# An antibody Fv against a stress-response A/B barrel protein

The target was a stress-response A/B barrel domain-containing protein from Actinomycetota, possibly a single domain of it: MIRNVVLAKLKTGYDVAEVEQIQQGLRNLDCPGTRRYTVGSDAGLREGNWDFVIVADFEDTAAYQGYDEDTEHNRLRSRLAPFIDQVARAQFELPDS

The starting Fv was: VH: EVQLVQSGAEVKKPGSSVKVSCKASGYTFTKHPMHWVRQAPGQGLEWIGEIIPGYGTTKYNQKFKDRATLTVDKSTSTAYMELSSLRSEDTAVYYCARLNEGWFYRVLDVWGQGTLVTVSS VL: DIQMTQSPSSVSASVGDRVTITCKASQSIEIFLAWYQQKPGKSPKLLIYKFSSLQSGVPSRFSDSGSGTDFTLTISSLQPEDFATYFCQQHFKSPFTFGGGTKVEIK

Folding the sequences together gives this model.
Amino acid sequence: MIRNVVLAKLKTGYDVAEVEQIQQGLRNLDCPGTRRYTVGSDAGLREGNWDFVIVADFEDTAAYQGYDEDTEHNRLRSRLAPFIDQVARAQFELPDS
Amino acid sequence: EVQLVQSGAEVKKPGSSVKVSCKASGYTFTKHPMHWVRQAPGQGLEWIGEIIPGYGTTKYNQKFKDRATLTVDKSTSTAYMELSSLRSEDTAVYYCARLNEGWFYRVLDVWGQGTLVTVSS
Amino acid sequence: DIQMTQSPSSVSASVGDRVTITCKASQSIEIFLAWYQQKPGKSPKLLIYKFSSLQSGVPSRFSDSGSGTDFTLTISSLQPEDFATYFCQQHFKSPFTFGGGTKVEIK
Repeated sequence: MIRNVVLAKLKTGYDVAEVEQIQQGLRNLDCPGTRRYTVGSDAGLREGNWDFVIVADFEDTAAYQGYDEDTEHNRLRSRLAPFIDQVARAQFELPDS
Repeated sequence: EVQLVQSGAEVKKPGSSVKVSCKASGYTFTKHPMHWVRQAPGQGLEWIGEIIPGYGTTKYNQKFKDRATLTVDKSTSTAYMELSSLRSEDTAVYYCARLNEGWFYRVLDVWGQGTLVTVSS
Repeated sequence: DIQMTQSPSSVSASVGDRVTITCKASQSIEIFLAWYQQKPGKSPKLLIYKFSSLQSGVPSRFSDSGSGTDFTLTISSLQPEDFATYFCQQHFKSPFTFGGGTKVEIK
């Protein structure tokens, strides 16, 4: 199983309502082989944290690649792009099911 | 400092195969997919396929699916493209190119010098 | 497969001219388009792509515009070193197809 983690830092003055709509669109994705999909804003527990995070679990590498190439997912990415300052991401294998 | 150095020009007969090498340096080979693109003389660019070195996963343009084989040797940081059943229309310069990708882009940021493959009867 | 139709196929222009090159996709590719420059006898070189905040050393005279199906590369004031062939490539969905190219000739 593949865990995908994305951290995003948003530009100052970004459109809060549009980003929230994009986050809801992400939650509504229905990509085959997705086991868990969570997107949330930073909880504010520490100064200097980035603004929101995606944590997603996929059955295998093929499911991750299907998500990465998904038409609606990429439409949501393109809508988000004007508000992004930085993105960091990693994918790693979960040791057991 | 990032470099892709390809093997030398080749002259081939129709029906034979060619294997072009692409040696990478100056970066972590397994962190970037490798693409292969060809250009017939005086023509545009044609995408052949992609290989992800860490997993060995490949994608091919359907035009080449039965004739092209992409491989890597991680120990030498070298990618290979093999094209079989060569025809005269396969005469082209073959490029390897490194994919640089982010969350909203996939771009070929470093290209090899190209390998001319001439197929003559 | 997503077809990329590039126009014009060639243009002759003088130093200082404004040059525009268009690229049309057969279906929406959103923002996922890149432009490459190829000088005679050389490999292609990445030129520009949408929302690149990273300065790749691209001169400010180059700009891109468009989304969806219609895209434009503009050279605001053509320089002698801009003599080259320009290609668009969509990177939305495999196979990652190229436009047919536009040759810019400087007189």

The site combined a helical surface, running from target Thr61 to Ala81, with loop residue Ile84 and strand residues including Val6, Ile54, Val87, Arg89 and Glu93. Binder residues are marked VH or VL throughout, and unmarked residues belong to the target. Numbering is sequential along each chain.

Every structure and effect here came from a computer model of the interface, not from measurement. Each variant was compared with the parent sequence, meaning the best design at that point.

## The helical face and the loops over it

VH T57R/R106I with VL K93G gave a large predicted loss. In the parent sequence, VH Arg106 formed a salt bridge with Asp68, although it also lay near the like-charged Arg77. VH Thr57 grazed Gln65, and VL Lys93 had no consistent partner. The variant could not be placed reliably, so the missing salt bridge was only one possible cause.

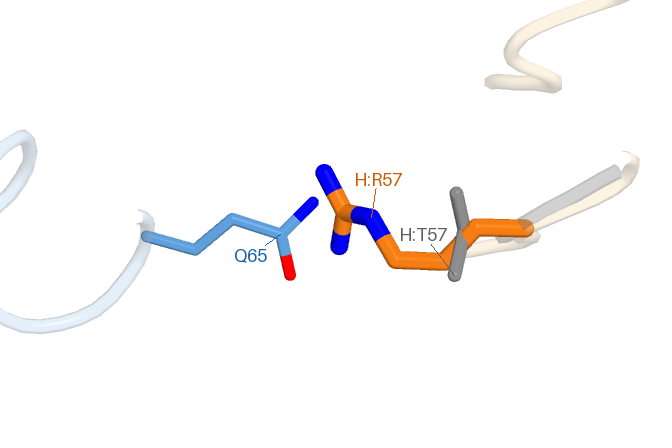
VH T57R is overlaid on the earlier pose near target Gln65, with the old side chain gray, the new one orange and the target blue. Throughout, dashed lines are the polar contacts of just the one model drawn; the discussion ignores those that don't recur across predictions.

VL I31W came out behind in the prediction. The isoleucine had rested against Ser78. The tryptophan reached Arg77 as well, and VL Glu30 gained a hydrogen bond to the Arg75 backbone. These added contacts did not explain the loss.

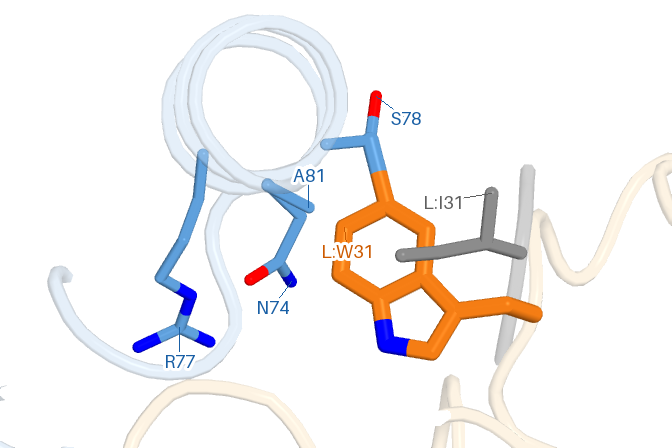
VL I31W is shown with target Asn74, Arg77, Ser78 and Ala81.

The predicted effect of VH F104E with VL E30Q was strongly negative. VH Phe104 had covered Ala81 and Ile84, while VL Glu30 lay against Arg75 and hydrogen-bonded to Ser78. No dependable pose emerged. A carboxylate on that nonpolar patch would probably be costly to desolvate, but the swaps were not tested separately.

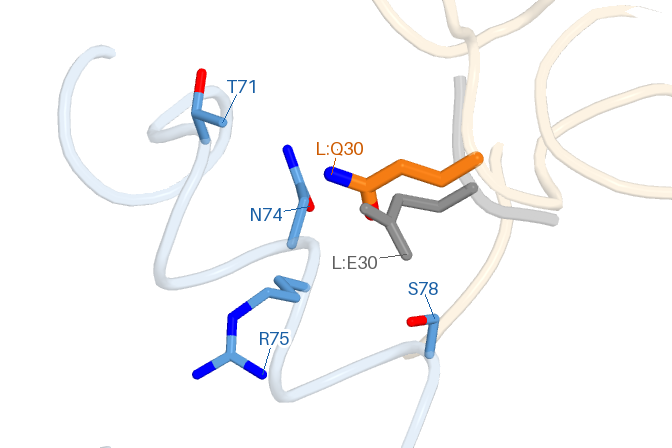
VL E30Q is shown beside target Thr71, Asn74, Arg75 and Ser78.

VH Y55H/E101Y with VL F32Q was predicted to be damaging. VH Tyr55 had brushed Ile2, Thr61 and Glu93, VH Glu101 sat near the like-charged Asp68, and VL Phe32 leaned on Asn74. Any relief of charge repulsion was apparently outweighed, though the modelled complex was too uncertain to show how.

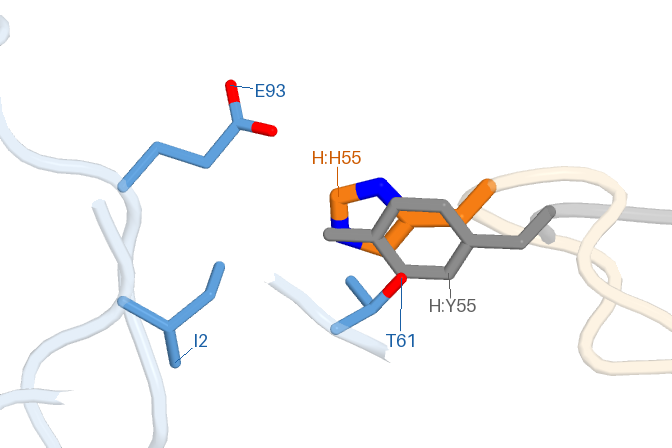
VH Y55H is shown near target Ile2, Thr61 and Glu93.

## The CDR-H3 tip between helix and strands

VH W103Y alone produced a predicted gain and became the parent sequence. The tryptophan had contacted Val6, Ile54, Arg77, Leu80 and Val87. Tyrosine gave up Ile54 and Leu80, reached Arg89, and preserved the backbone hydrogen bond to Arg77. Next door, VH Phe104 gained contact with Val87. The smaller ring may have let the two aromatic side chains settle together more comfortably.

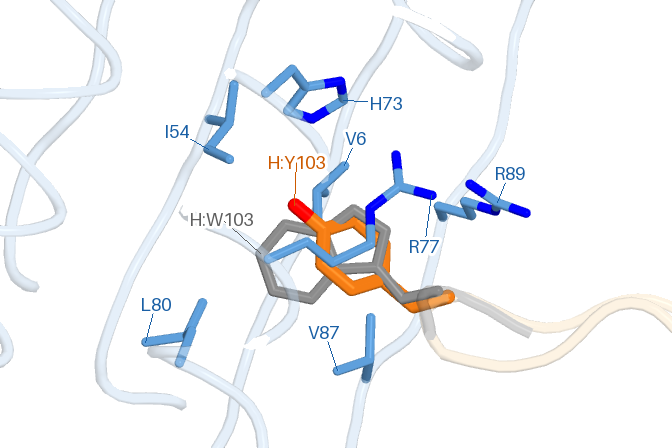
VH W103Y is shown among target Val6, Ile54, Arg77, Leu80, Val87 and Arg89.

VH E50L/Y103F with VL F32R fell far behind in the prediction. These swaps removed the VH Glu50 charge near Glu69, took the hydroxyl off VH Tyr103, and replaced the ring against Asn74 with a flexible cation. With simultaneous changes and no trustworthy pose, the result could not establish whether the hydroxyl mattered.

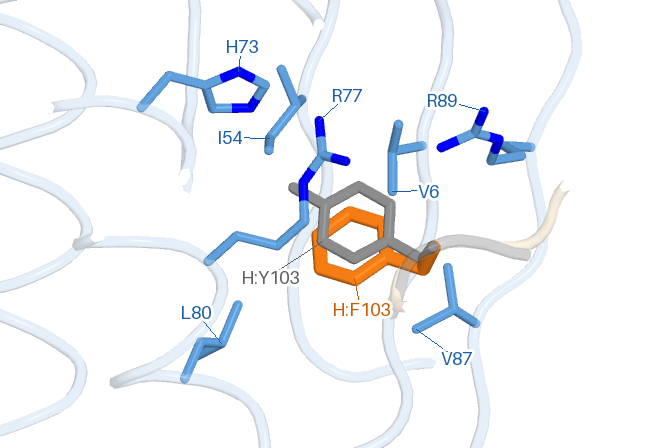
VH Y103F is shown with target Val6, His73, Arg77, Val87 and Arg89.

For VH Y103E/F104I with VL F51W, the predicted effect was negative. VH Glu103 formed a salt bridge with Arg77 but no longer touched Val6 or Arg89. VH Ile104 reached only Ala81, where phenylalanine had also covered Arg77, Ile84 and Val87. VL Trp51 added Pro82 to its position's Ala81 contact, and new interactions appeared elsewhere, including a hydrogen bond from VH Arg106 to Asn74. These additions seemingly could not replace the aromatic packing at the loop tip.

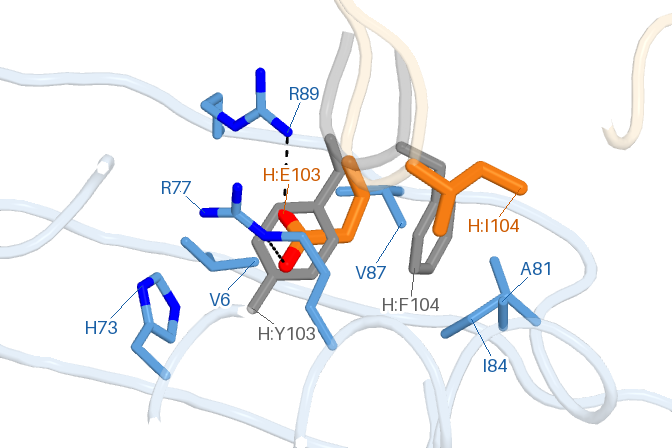
VH Y103E/F104I is shown with target Val6, Arg77, Ala81, Ile84, Val87 and Arg89.

## CDR-H2 and VL along the polar helical surface

VH I52S with VL E30S/F51Y brought a predicted loss. VH Ser52 lost the isoleucine's contact with Gln65. VL Ser30 merely skimmed Asn74, whereas glutamate had touched Ser78 and formed a salt bridge with Arg75. VL Tyr51 stayed on Ala81. Elsewhere, the bridge from VH Lys59 to Glu69 disappeared, VL Phe32 shifted from Asn74 to Arg77, and VL Phe92 left Thr71. Shortening side chains on both chains may have loosened the fit along the helices.

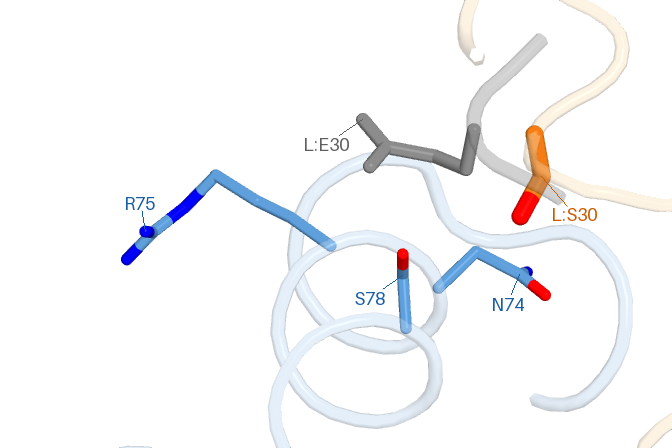
VL E30S is shown beside target Asn74, Arg75 and Ser78.

VH E50R with VL F32S/F51K was predicted to be severely damaging. An arginine near Glu69 offered charge complementarity in principle, but the VL swaps removed the rings lying on Asn74 and Ala81. The model found no convincing arrangement, leaving the effect of the charge reversal itself unresolved.

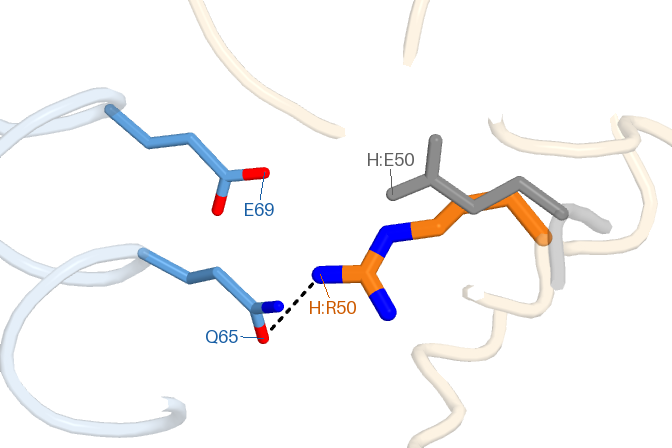
VH E50R is shown near target Gln65 and Glu69.

VH T57N with VL K93G came out ahead in the prediction, and both swaps were carried forward. VH Thr57 had only grazed Thr61 and Gln65, whereas asparagine, with its polar amide, hydrogen-bonded to Thr61. VL Gly93 lightly touched Thr71, and neighbouring VL Phe92 gained packing against Arg75 and a backbone hydrogen bond to Asn74, perhaps because glycine let the loop adjust. VL Glu30 traded its Arg75 salt bridge for a hydrogen bond to Ser78, and VH Arg106 lost its bridge to Asp68. Neither swap could be credited alone, and VL K93G had earlier been part of a large predicted loss.

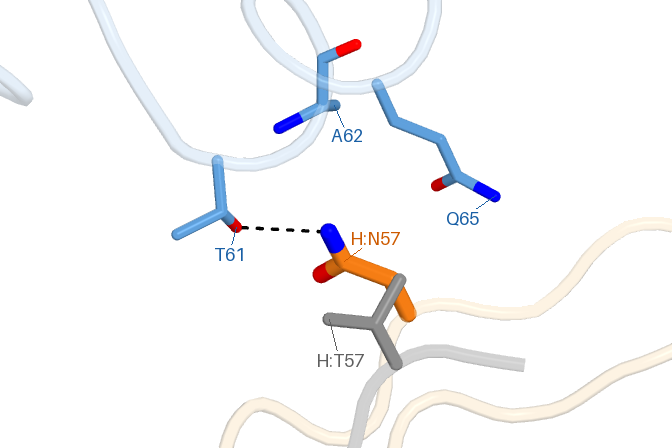
VH T57N is shown with target Thr61, Ala62 and Gln65.

## The strand surface at Arg89 and Glu93

The single swap VH G102Y caused a large predicted loss. The glycine had made a backbone hydrogen bond to Arg89, while tyrosine found no stable contact. VH Glu101 gained a salt bridge with Arg89, but VH Tyr103 lost Val6 and both its packing and hydrogen bond with Arg77, picking up Ile84 instead. The likeliest reading was that a bulky side chain here displaced the loop tip.

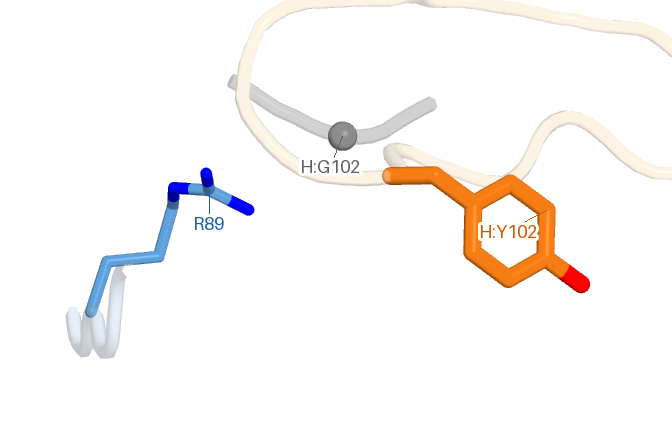
VH G102Y is shown beside target Arg89.

VH Y55F/F104E had a strongly negative predicted effect. In the parent sequence, VH Tyr55 now rested on Thr61 and hydrogen-bonded to Glu93, which a phenylalanine side chain cannot do. Glutamate again replaced the ring covering Arg77, Ala81, Ile84 and Val87. Both variants containing VH F104E lacked a reliable pose, which cast suspicion on that swap without isolating it.

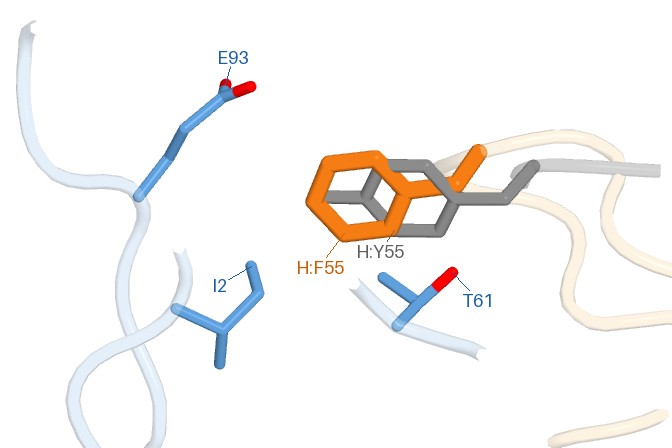
VH Y55F is shown with target Ile2, Thr61 and Glu93.

## The rim and the central loop

VH N57K with VL F92M landed behind the parent sequence in the prediction. Lysine lost the hydrogen bond to Thr61 and only brushed that residue, Ala62 and Gln65. Methionine kept Thr71 and Asn74 but lost the Arg75 packing and the backbone hydrogen bond to Asn74. VL Glu30 also lost its bond to Ser78. A new salt bridge from VH Glu101 to Arg89 apparently did not compensate.

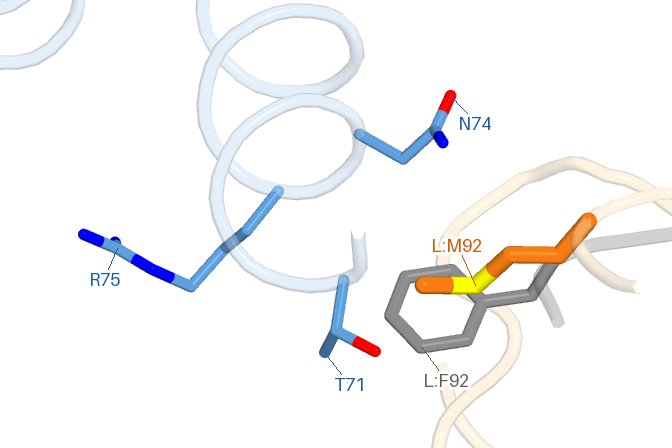
VL F92M is shown against target Thr71, Asn74 and Arg75.

VH T28D/P33Q/G54K was predicted to be advantageous and became the parent sequence. None of the original residues had consistently touched the target. Afterwards only VH Gln33 did, lightly, at Gln65 and Glu69. The contacts did not account for the gain, which may have reflected loop shape or longer-range electrostatics.

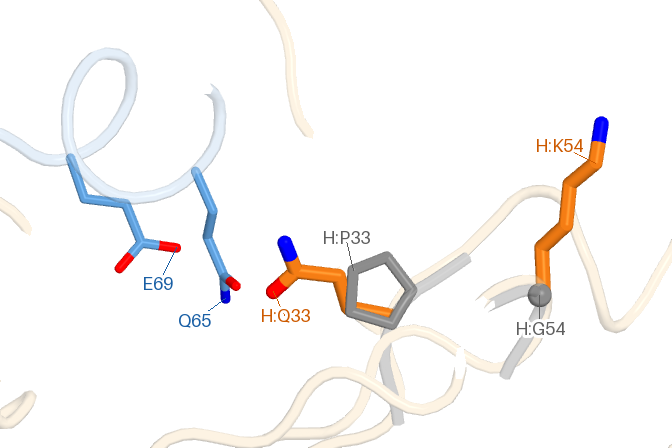
VH P33Q/G54K is shown with target Gln65 and Glu69.

VH Q33P/E101S/Y103W resulted in a predicted loss. Proline gave up the light contacts with Gln65 and Glu69. Serine removed the like charge near Asp68 but exchanged the Arg89 salt bridge for a backbone hydrogen bond, while VH Gly102 lost its own bond to Arg89. Tryptophan regained Leu80, and VH Phe104 lost Val87. That mirrored the earlier VH W103Y result, supporting the idea that tyrosine left its neighbour better placed.

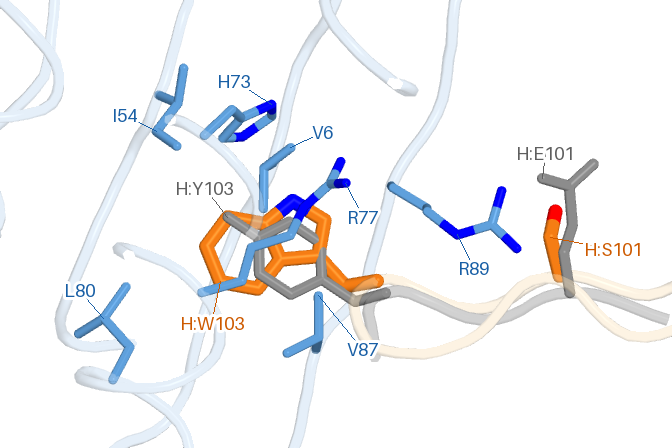
VH E101S/Y103W is shown with target Val6, Arg77, Leu80, Val87 and Arg89.

## The whole interface

The best design carried VH T28D/P33Q/G54K/T57N/W103Y and VL K93G. It came out far ahead of the start in the prediction, with a confidently modelled interface.

Its sequences were: VH: EVQLVQSGAEVKKPGSSVKVSCKASGYDFTKHQMHWVRQAPGQGLEWIGEIIPKYGNTKYNQKFKDRATLTVDKSTSTAYMELSSLRSEDTAVYYCARLNEGYFYRVLDVWGQGTLVTVSS VL: DIQMTQSPSSVSASVGDRVTITCKASQSIEIFLAWYQQKPGKSPKLLIYKFSSLQSGVPSRFSDSGSGTDFTLTISSLQPEDFATYFCQQHFGSPFTFGGGTKVEIK

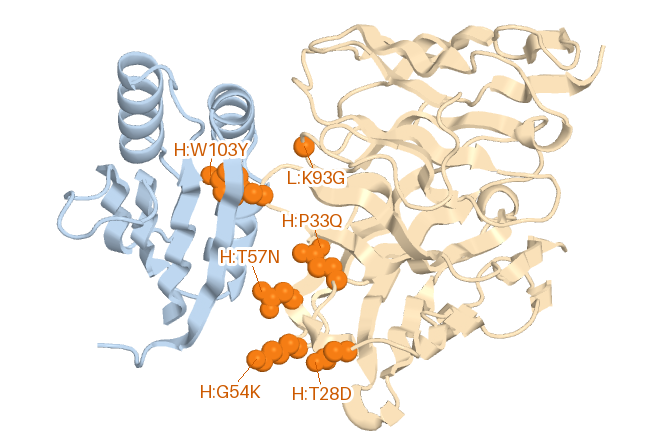
The final complex is shown with the target pale blue, the binder pale orange and the side chains that differ from the start as orange spheres.

At the centre, the predictions favored a glycine followed by two aromatic residues. VH Gly102 bonded to Arg89, VH Tyr103 sat against Val6, Arg77 and Val87, and VH Phe104 covered Ala81 and Ile84. Single swaps supported tyrosine over tryptophan at VH 103, glycine over tyrosine at VH 102, and isoleucine over tryptophan at VL 31.

The remaining preferences were less certain, resting on combined swaps and modelled contacts. On VH, they pointed to hydrogen-bonding side chains at 55 and 57 for Glu93 and Thr61, a nonpolar one at 52 against Gln65, cations at 59 and 106 for Glu69, and an acid at 101 for Arg89. On VL, they pointed to glutamate at 30 beside Arg75 and Ser78, with phenylalanines at 32, 51 and 92 along the stretch from Thr71 to Ala81. The predictions disfavored extra bulk at VH 102 or VL 31, along with combinations that put acids at VH 103 or 104 or stripped the VL rings from the helical face.